Target, cytidine deaminase: MDNIELLRLAEDARQHSYAPYSGFRVGAALLTKSGKVYTGCNIECASLGGTNCAERTAIFKAISEGDKDIYKIAIASDNSENNEQTYPCGICRQVIIEFGSDIKIITGYTKGEVFEHSIKDLLPNYFSGNDLK

Starting binder, a 120-residue nanobody (VHH): QVKLQQSGGGLVQPGGSLRLSCAASESITRDYLWGWYRQAPGNQRELVATIDTDGFTFYADSVKGRFTISRDNAKNTVYLQMNNLEPGDTAVYYCNLELLRGGYVEAAYWGQGTQVTVSS

Predicted starting complex, target first:
Amino acid sequence: MDNIELLRLAEDARQHSYAPYSGFRVGAALLTKSGKVYTGCNIECASLGGTNCAERTAIFKAISEGDKDIYKIAIASDNSENNEQTYPCGICRQVIIEFGSDIKIITGYTKGEVFEHSIKDLLPNYFSGNDLK
Amino acid sequence: QVKLQQSGGGLVQPGGSLRLSCAASESITRDYLWGWYRQAPGNQRELVATIDTDGFTFYADSVKGRFTISRDNAKNTVYLQMNNLEPGDTAVYYCNLELLRGGYVEAAYWGQGTQVTVSS
Repeated sequence: MDNIELLRLAEDARQHSYAPYSGFRVGAALLTKSGKVYTGCNIECASLGGTNCAERTAIFKAISEGDKDIYKIAIASDNSENNEQTYPCGICRQVIIEFGSDIKIITGYTKGEVFEHSIKDLLPNYFSGNDLK
Repeated sequence: QVKLQQSGGGLVQPGGSLRLSCAASESITRDYLWGWYRQAPGNQRELVATIDTDGFTFYADSVKGRFTISRDNAKNTVYLQMNNLEPGDTAVYYCNLELLRGGYVEAAYWGQGTQVTVSS
């Protein structure tokens, strides 16, 4: 499965998002080293601490099914259609790192550019949000 | 543009304590995640602790029970109380502010860094 195919699955998973508080929809598709795929979407709660990101949803599904050898995670958001990148918050980045510092993060848009990052490349820079691109 | 100004830090003996502060230049009216990170020479920057809009905290295992993150929303300031310091805590400490939409980063800001040195 190539990066574009994985990203398409993330784009499809976004449609199931539960985001009544922010209106910001995100989907994720997790590829295991054995070639299995798990999808997730963001699931918001009024309390930020109860909100669960798309990539965590996918990770929790894979782990709960006994698959812990994660290879890639594609993330697609409402911003992805403008080829804008989607950055997990610091807590979500730490959850990804728990399962491997070498996990690749796929972002972008299937009808545009597709990007591959290491998780360490997702640390935000020393400037405003306008510089996250 | 939000600017983050750090204060605190310095040289301390093992078993000692320090308190770091980081003040934002303007009020934070959005969902956020404050974070403290540290970086020792030759290493990648690592997460130490976070506190979100609702006051929920997260700590790296290496500092749990010794460090406490807190905030004062009226002062737009986050704190890191570091107790029982060890030589392995020696690093440059950076504060981080992420402004969030749906748990995803829309803007991120870093403080200038402050040196913490733990040695006898």

The site centres on a pocket lined by target F24, V26, C53, E55 and T86, beside the target stretch from Y87 to Q94. Target L48 and the segment from L123 onward flank it. The binder reaches the pocket with CDR3, while CDR1, CDR2 and framework residues cover the surroundings. Numbering is sequential along each chain, and residues belong to the binder unless marked as the target's. All structures and binding effects described here are computed, not measured.

The first mutant is A107->H + Y109->T, both in CDR3. A107 grazes target G129 and L132, and Y109 rests against target S128. Predicted binding is about the same, and the starting design is kept. H107 only brushes target L132 and T109 makes no lasting contact, suggesting that the tyrosine contributes little.

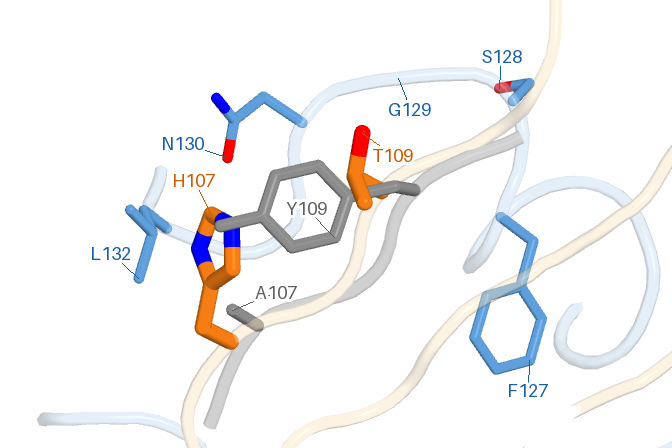
A107->H + Y109->T with target F127, S128, G129 and L132; in close-ups, old side chains are gray, new ones orange and target residues blue. In every panel, a dashed line is a polar contact in that particular model; only those that persist from model to model count as bonds in the text.

W34->M + A107->E pairs a CDR1 residue that has no stable target contact with the same peripheral alanine. This mutant is a far better predicted binder and becomes the best design so far, so both replacements are carried forward. Neither new side chain holds a contact, although F58 in CDR2 now packs against target I91. An indirect effect on loop shape is possible, but the contacts do not explain so large a gain, and neither replacement can be credited alone.

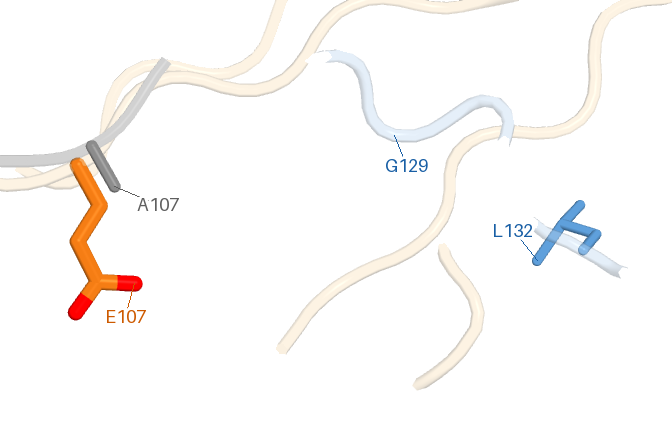
A107->E with target G129 and L132.

E98->V replaces a CDR3 glutamate that forms a salt bridge with target R93 and a hydrogen bond to the backbone of target G90. The mutant is predicted to bind far worse, and no reliable complex emerges. Valine can make neither interaction, so the loss of this polar anchor is the likely cause.

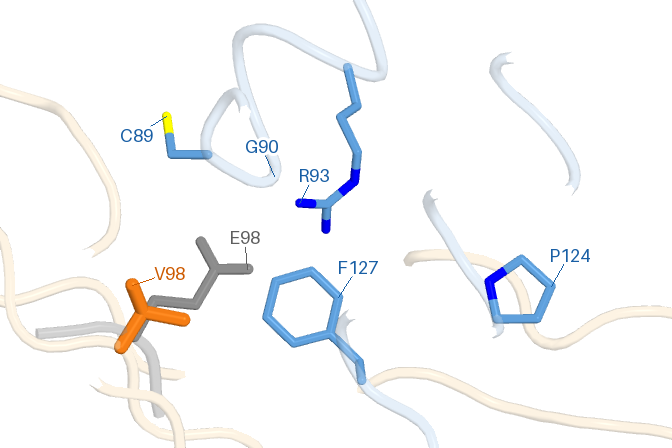
E98->V with target C89, G90 and R93.

In Y32->F + L100->F, the CDR1 tyrosine lightly touches target L48, and the CDR3 leucine packs against that same residue. The pair underperforms badly in silico. Its placement on the target is too uncertain to assign contacts. A rigid ring may fit poorly where leucine sat, but the missing hydroxyl at position 32 could also matter.

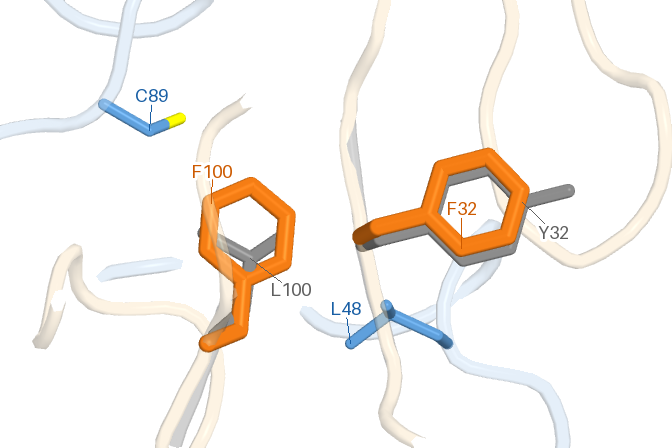
Y32->F + L100->F with target L48 and C89.

F58->P + Y104->G alters two aromatic residues. F58 lies against target I91 and Q94. Y104, in CDR3, fills the pocket, packing against target F24, V26, C53, E55, T86 and P88 and hydrogen bonding to target E55 and the backbone of target A54. The result is a much poorer predicted binder with no dependable pose. Glycine would leave the pocket empty and proline could distort CDR2; either might be enough.

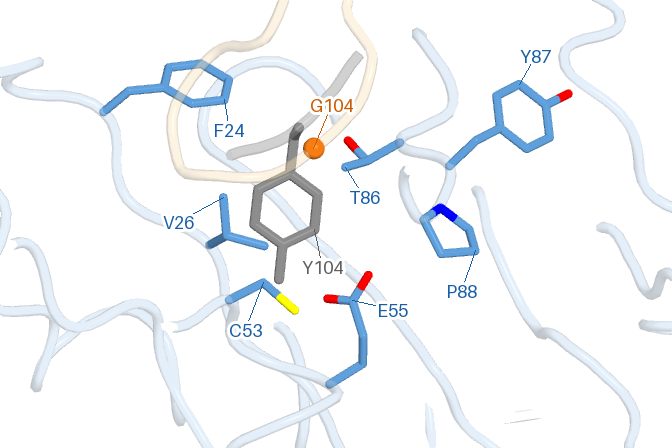
Y104->G with target F24, V26, C53 and E55.

D31->N + Y104->I combines a replacement at the pocket tyrosine with one in CDR1, where D31 contacts target L48. This mutant is predicted to bind much worse. N31 keeps that contact, but I104 reaches only target V26, T86 and Y87 and makes no hydrogen bonds. The binder shifts, and framework Y37, Q44 and R45 lose their hold on target K120 and L123. Incomplete filling of the pocket is a plausible cause, though it is not isolated here.

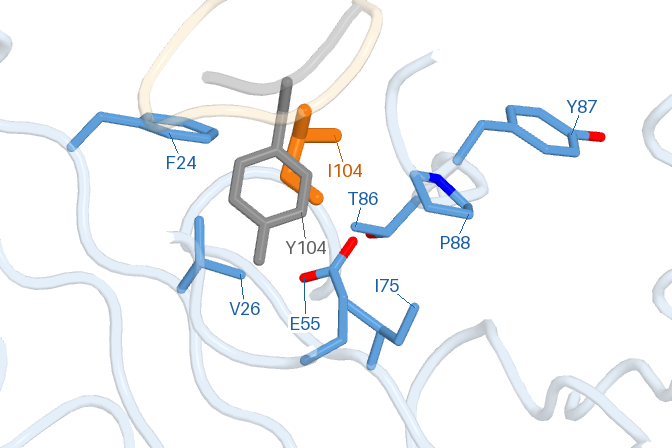
Y104->I with target V26, E55, T86 and Y87.

L33->Y + D52->H enlarges two residues: L33 in CDR1 sits on target C89, G90 and I91, and D52 in CDR2 meets target L48. In silico, the mutant underperforms by a wide margin. H52 still meets the target leucine, but L100 loses it, and Y33 no longer packs on target G90. The larger side chains may prevent a close approach to the surface.

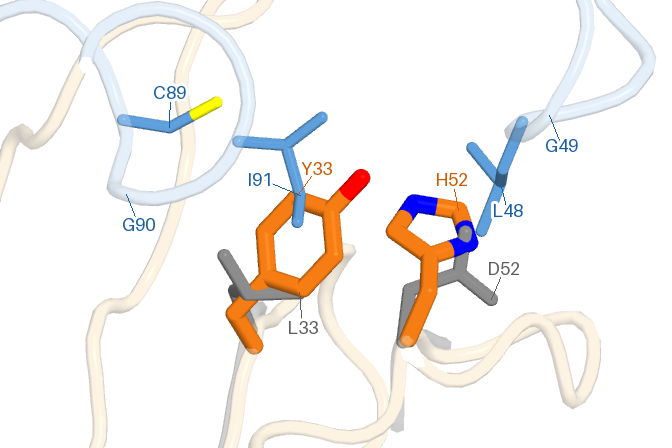
L33->Y + D52->H with target L48, C89, G90 and I91.

L33->Y + D52->Y puts tyrosine at both of these positions, over target C89 to I91 and target L48, respectively. It is a far poorer predicted binder. Y52 contacts target L48, while Y33 retains only target C89. D31 leaves target L48, and D54 and R101 lose hydrogen bonds to the backbones of target G49 and S22. Crowding again seems likely, although either replacement could be responsible.

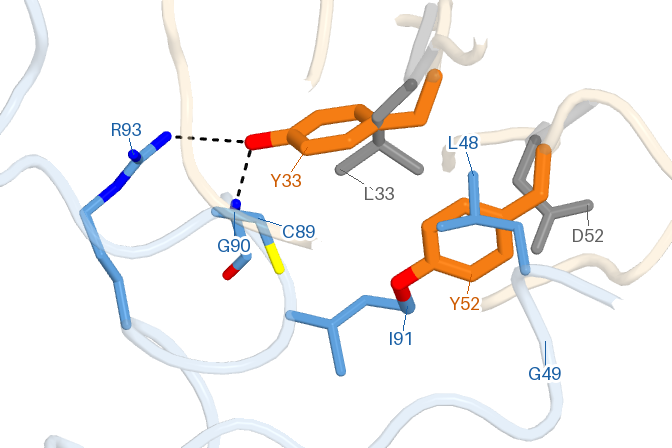
L33->Y + D52->Y with target L48, G49, C89 and I91.

V105->P changes a CDR3 residue that forms a backbone-to-backbone hydrogen bond with target Y87 and packs against target Y87, C89 and P124. The mutant is predicted to bind far worse. P105 touches target P88 and C89, but the hydrogen bond is gone and Y104 loses target P88. Proline lacks an amide hydrogen and restricts the backbone, which probably disrupts the pairing beside the pocket. New contacts from Y37 and W110 to target P124 evidently do not compensate.

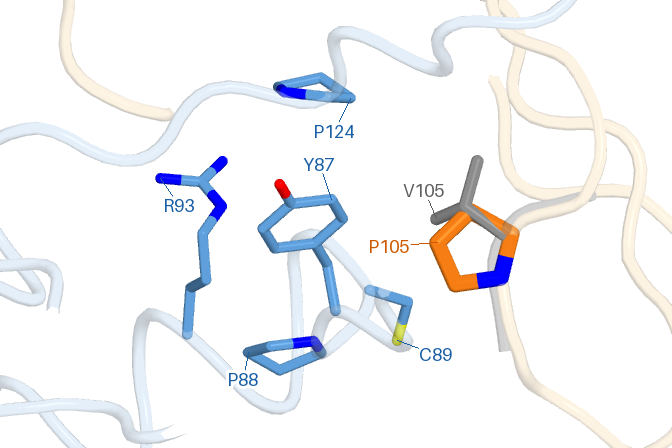
V105->P with target Y87, P88, C89 and P124.

Y109->H replaces a tyrosine that, in the best design so far, only skims target F127. The mutant performs about equally in silico and is not retained. H109 has no persistent contact, consistent with a position at the margin of the interface.

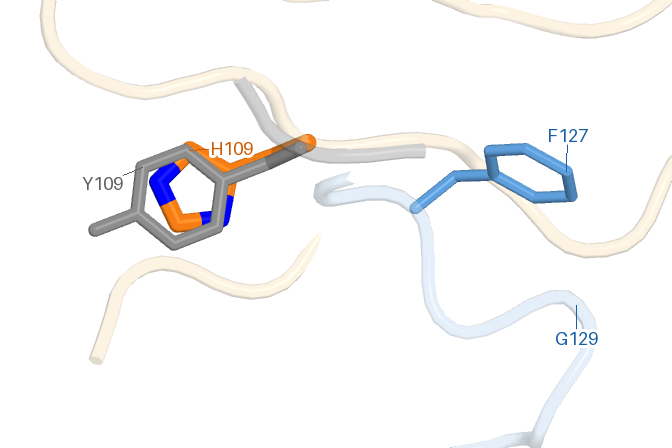
Y109->H with target F127 and G129.

G102->D adds a charged side chain in CDR3, where glycine lies loosely against target S22, N42, E44 and T51. A much poorer predicted binder results. D102 hydrogen bonds to target N42 but presses against the like-charged target E44. The pose shifts: G103 gains a backbone hydrogen bond with target C89, while Y37, D52 and D54 lose contacts with target L123, L48 and S47, respectively. Repulsion in a confined space probably outweighs the new bonds.

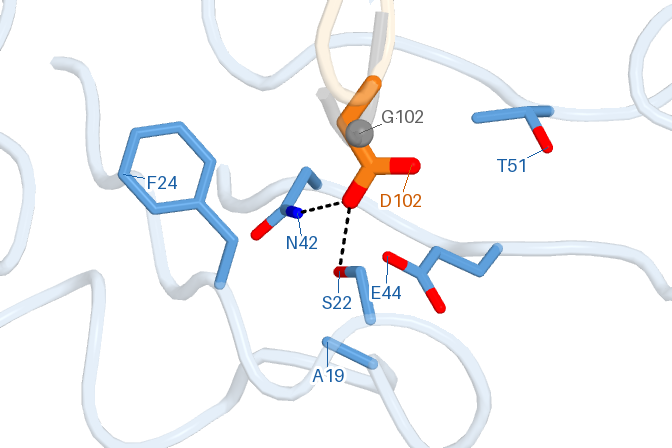
G102->D with target S22, N42, E44 and T51.

F58->W + Y104->W places larger rings at the contact with target I91 and Q94 and in the pocket. This combination strongly underperforms in silico and yields no trustworthy pose. Tryptophan may be unable to reproduce the fit and hydrogen bonds of Y104, but the effect of W58 cannot be separated.

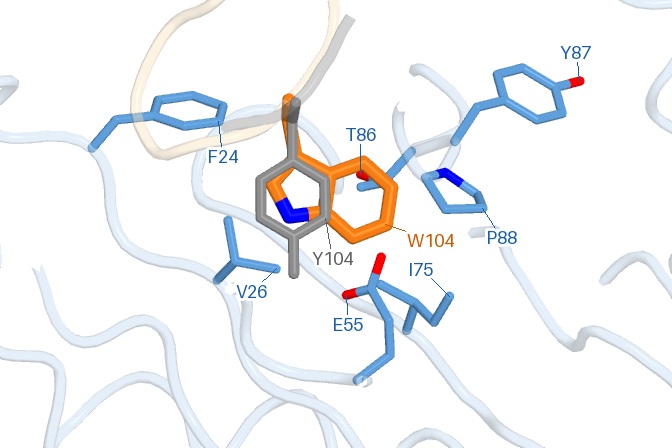
Y104->W with target F24, V26, E55 and T86.

Y104->V changes only the pocket tyrosine, with its aromatic packing and its hydrogen bonds to target A54 and E55. The mutant is predicted to bind worse. V104 touches just target V26 and T86. D31 and L100 lose target L48, and D54 trades its hydrogen bond to target S47 for packing on that leucine. Valine appears too short and nonpolar to substitute for tyrosine.

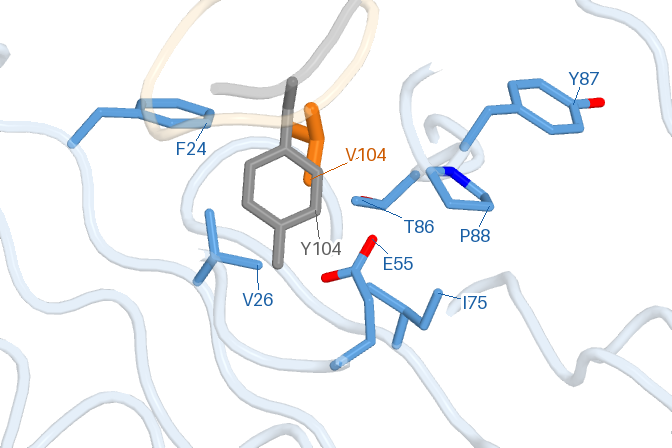
Y104->V with target V26, E55 and T86.

Y104->F keeps the ring that lies against the pocket walls and removes only its hydroxyl. It is a far poorer predicted binder, with no convincing placement on the target. This points to the hydroxyl, the likely partner of target A54 and E55, as central to the fit. The contacts do not show why phenylalanine fares worse than valine, though burying target E55 without a polar partner may be costly.

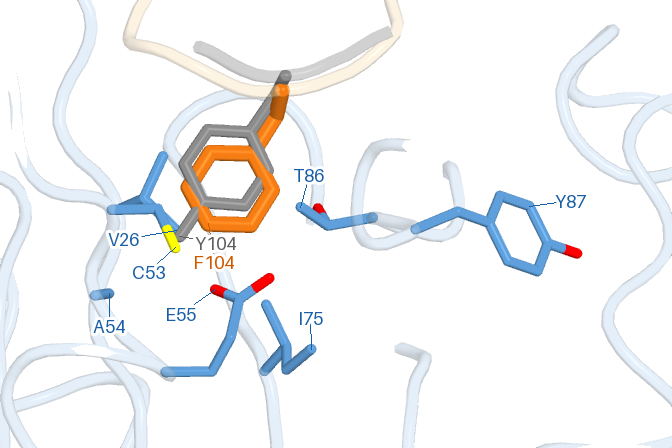
Y104->F with target V26, C53, A54 and E55.

In F56->H + R101->S, the CDR2 phenylalanine packs against target G49, while the CDR3 arginine lies on target F24 and hydrogen bonds to the backbone of target S22. The mutant underperforms in silico. H56 and S101 barely reach those partners, and L33 loses target C89. Looser packing around the rim probably accounts for the decline, with each replacement's share unknown.

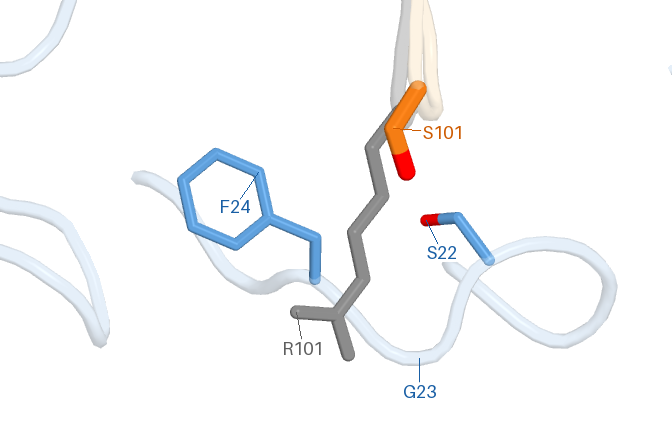
R101->S with target S22, G23 and F24.

L33->R + Y109->W replaces the leucine on target C89, G90 and I91 and the tyrosine that skims target F127. The pair is predicted to bind much worse. R33 contacts target L48 and I91, and W109 has no stable partner. D31 loses target L48, and Y37 loses both target L123 and its hydrogen bond to target R93. Since other replacements at 109 are tolerated, the long, charged arginine on a largely nonpolar patch is the likelier cause.

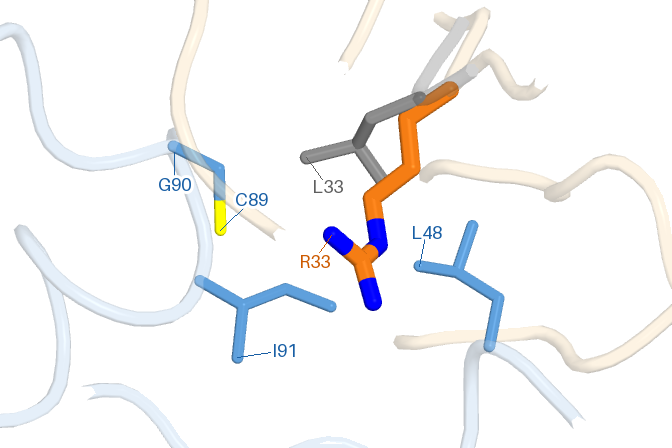
L33->R with target L48, C89, G90 and I91.

E98->D shortens the side chain that engages target G90 and R93 while keeping its charge. In silico, this mutant underperforms severely. D98 holds no steady contact, and D31, L33 and D54 lose contacts with target L48, G90 and G49, respectively. Together with the valine result, this suggests that the position needs both the carboxylate and the reach of glutamate.

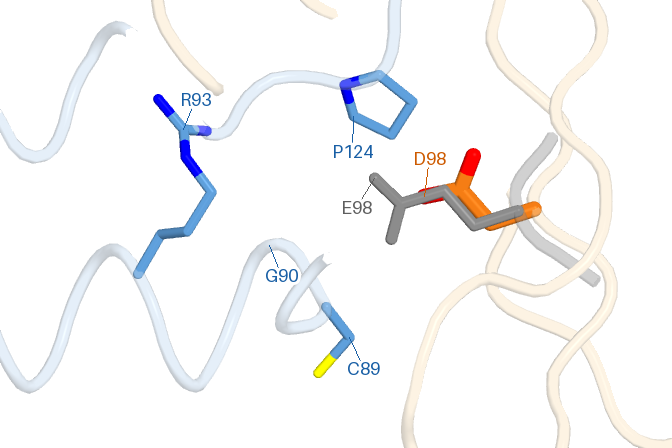
E98->D with target G90 and R93.

G103->M adds a side chain to a CDR3 glycine that only grazes target L48 and C89. The mutant is a better predicted binder and becomes the best design so far. M103 packs against target L48, T51, C89 and C92 and forms a backbone-to-backbone hydrogen bond with target C89, although D31 loses target L48. The flexible, nonpolar methionine appears to fill space that glycine leaves vacant.

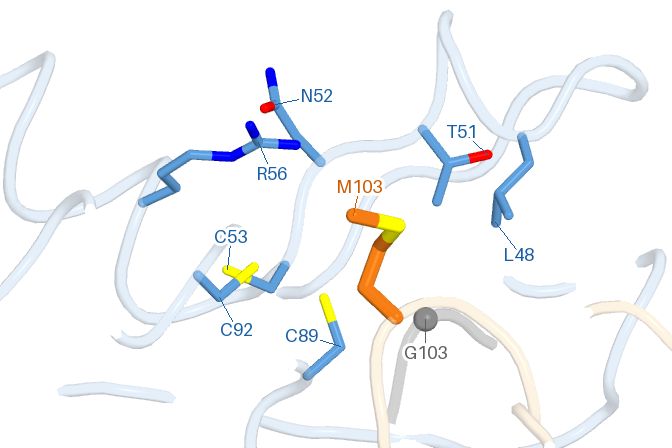
G103->M with target L48, T51, C89 and C92.

The best design overall carries W34->M + G103->M + A107->E. It is predicted to bind far better than the starting design, and its interface is modelled with confidence.

Final binder: QVKLQQSGGGLVQPGGSLRLSCAASESITRDYLMGWYRQAPGNQRELVATIDTDGFTFYADSVKGRFTISRDNAKNTVYLQMNNLEPGDTAVYYCNLELLRGMYVEEAYWGQGTQVTVSS

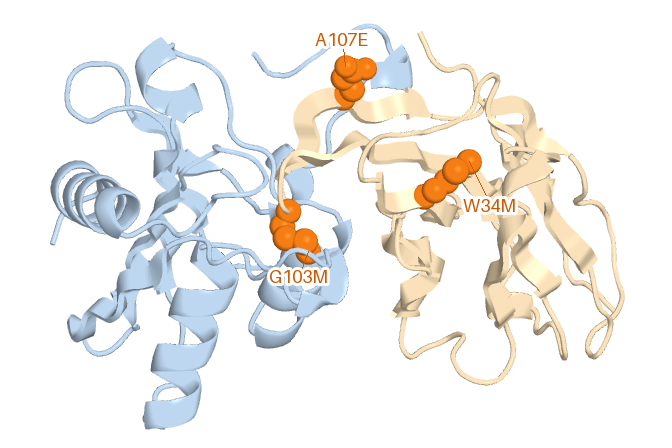
The final complex, with the target pale blue, the binder pale orange and side chains that differ from the start as orange spheres.

For this target, the predictions favor an interface built around CDR3. Tyrosine at 104 fills the pocket and hydrogen bonds to target A54 and E55, and glutamate at 98 reaches target G90 and R93; even phenylalanine and aspartate, their closest relatives, fare poorly. Methionine at 103 supplies nonpolar packing against target L48 and C92, while the backbones at 103 and 105 pair with target C89 and Y87. Glycine at 102 suits the space beside target E44.

Around this core, with less certainty because they are changed only in pairs, the predictions favor leucines at 33 and 100, a small residue at 52, phenylalanines at 56 and 58, and arginine at 101. Methionine at 34 and glutamate at 107 are favored together, for reasons the contacts leave open. Framework Y37 and W110 cover target R93 and the L123 segment but are untested, and position 109 appears permissive. The predictions argue against any of the tested replacements at 98 or 104, negative charge at 102, proline at 105 and, probably, bulky or charged side chains at 33.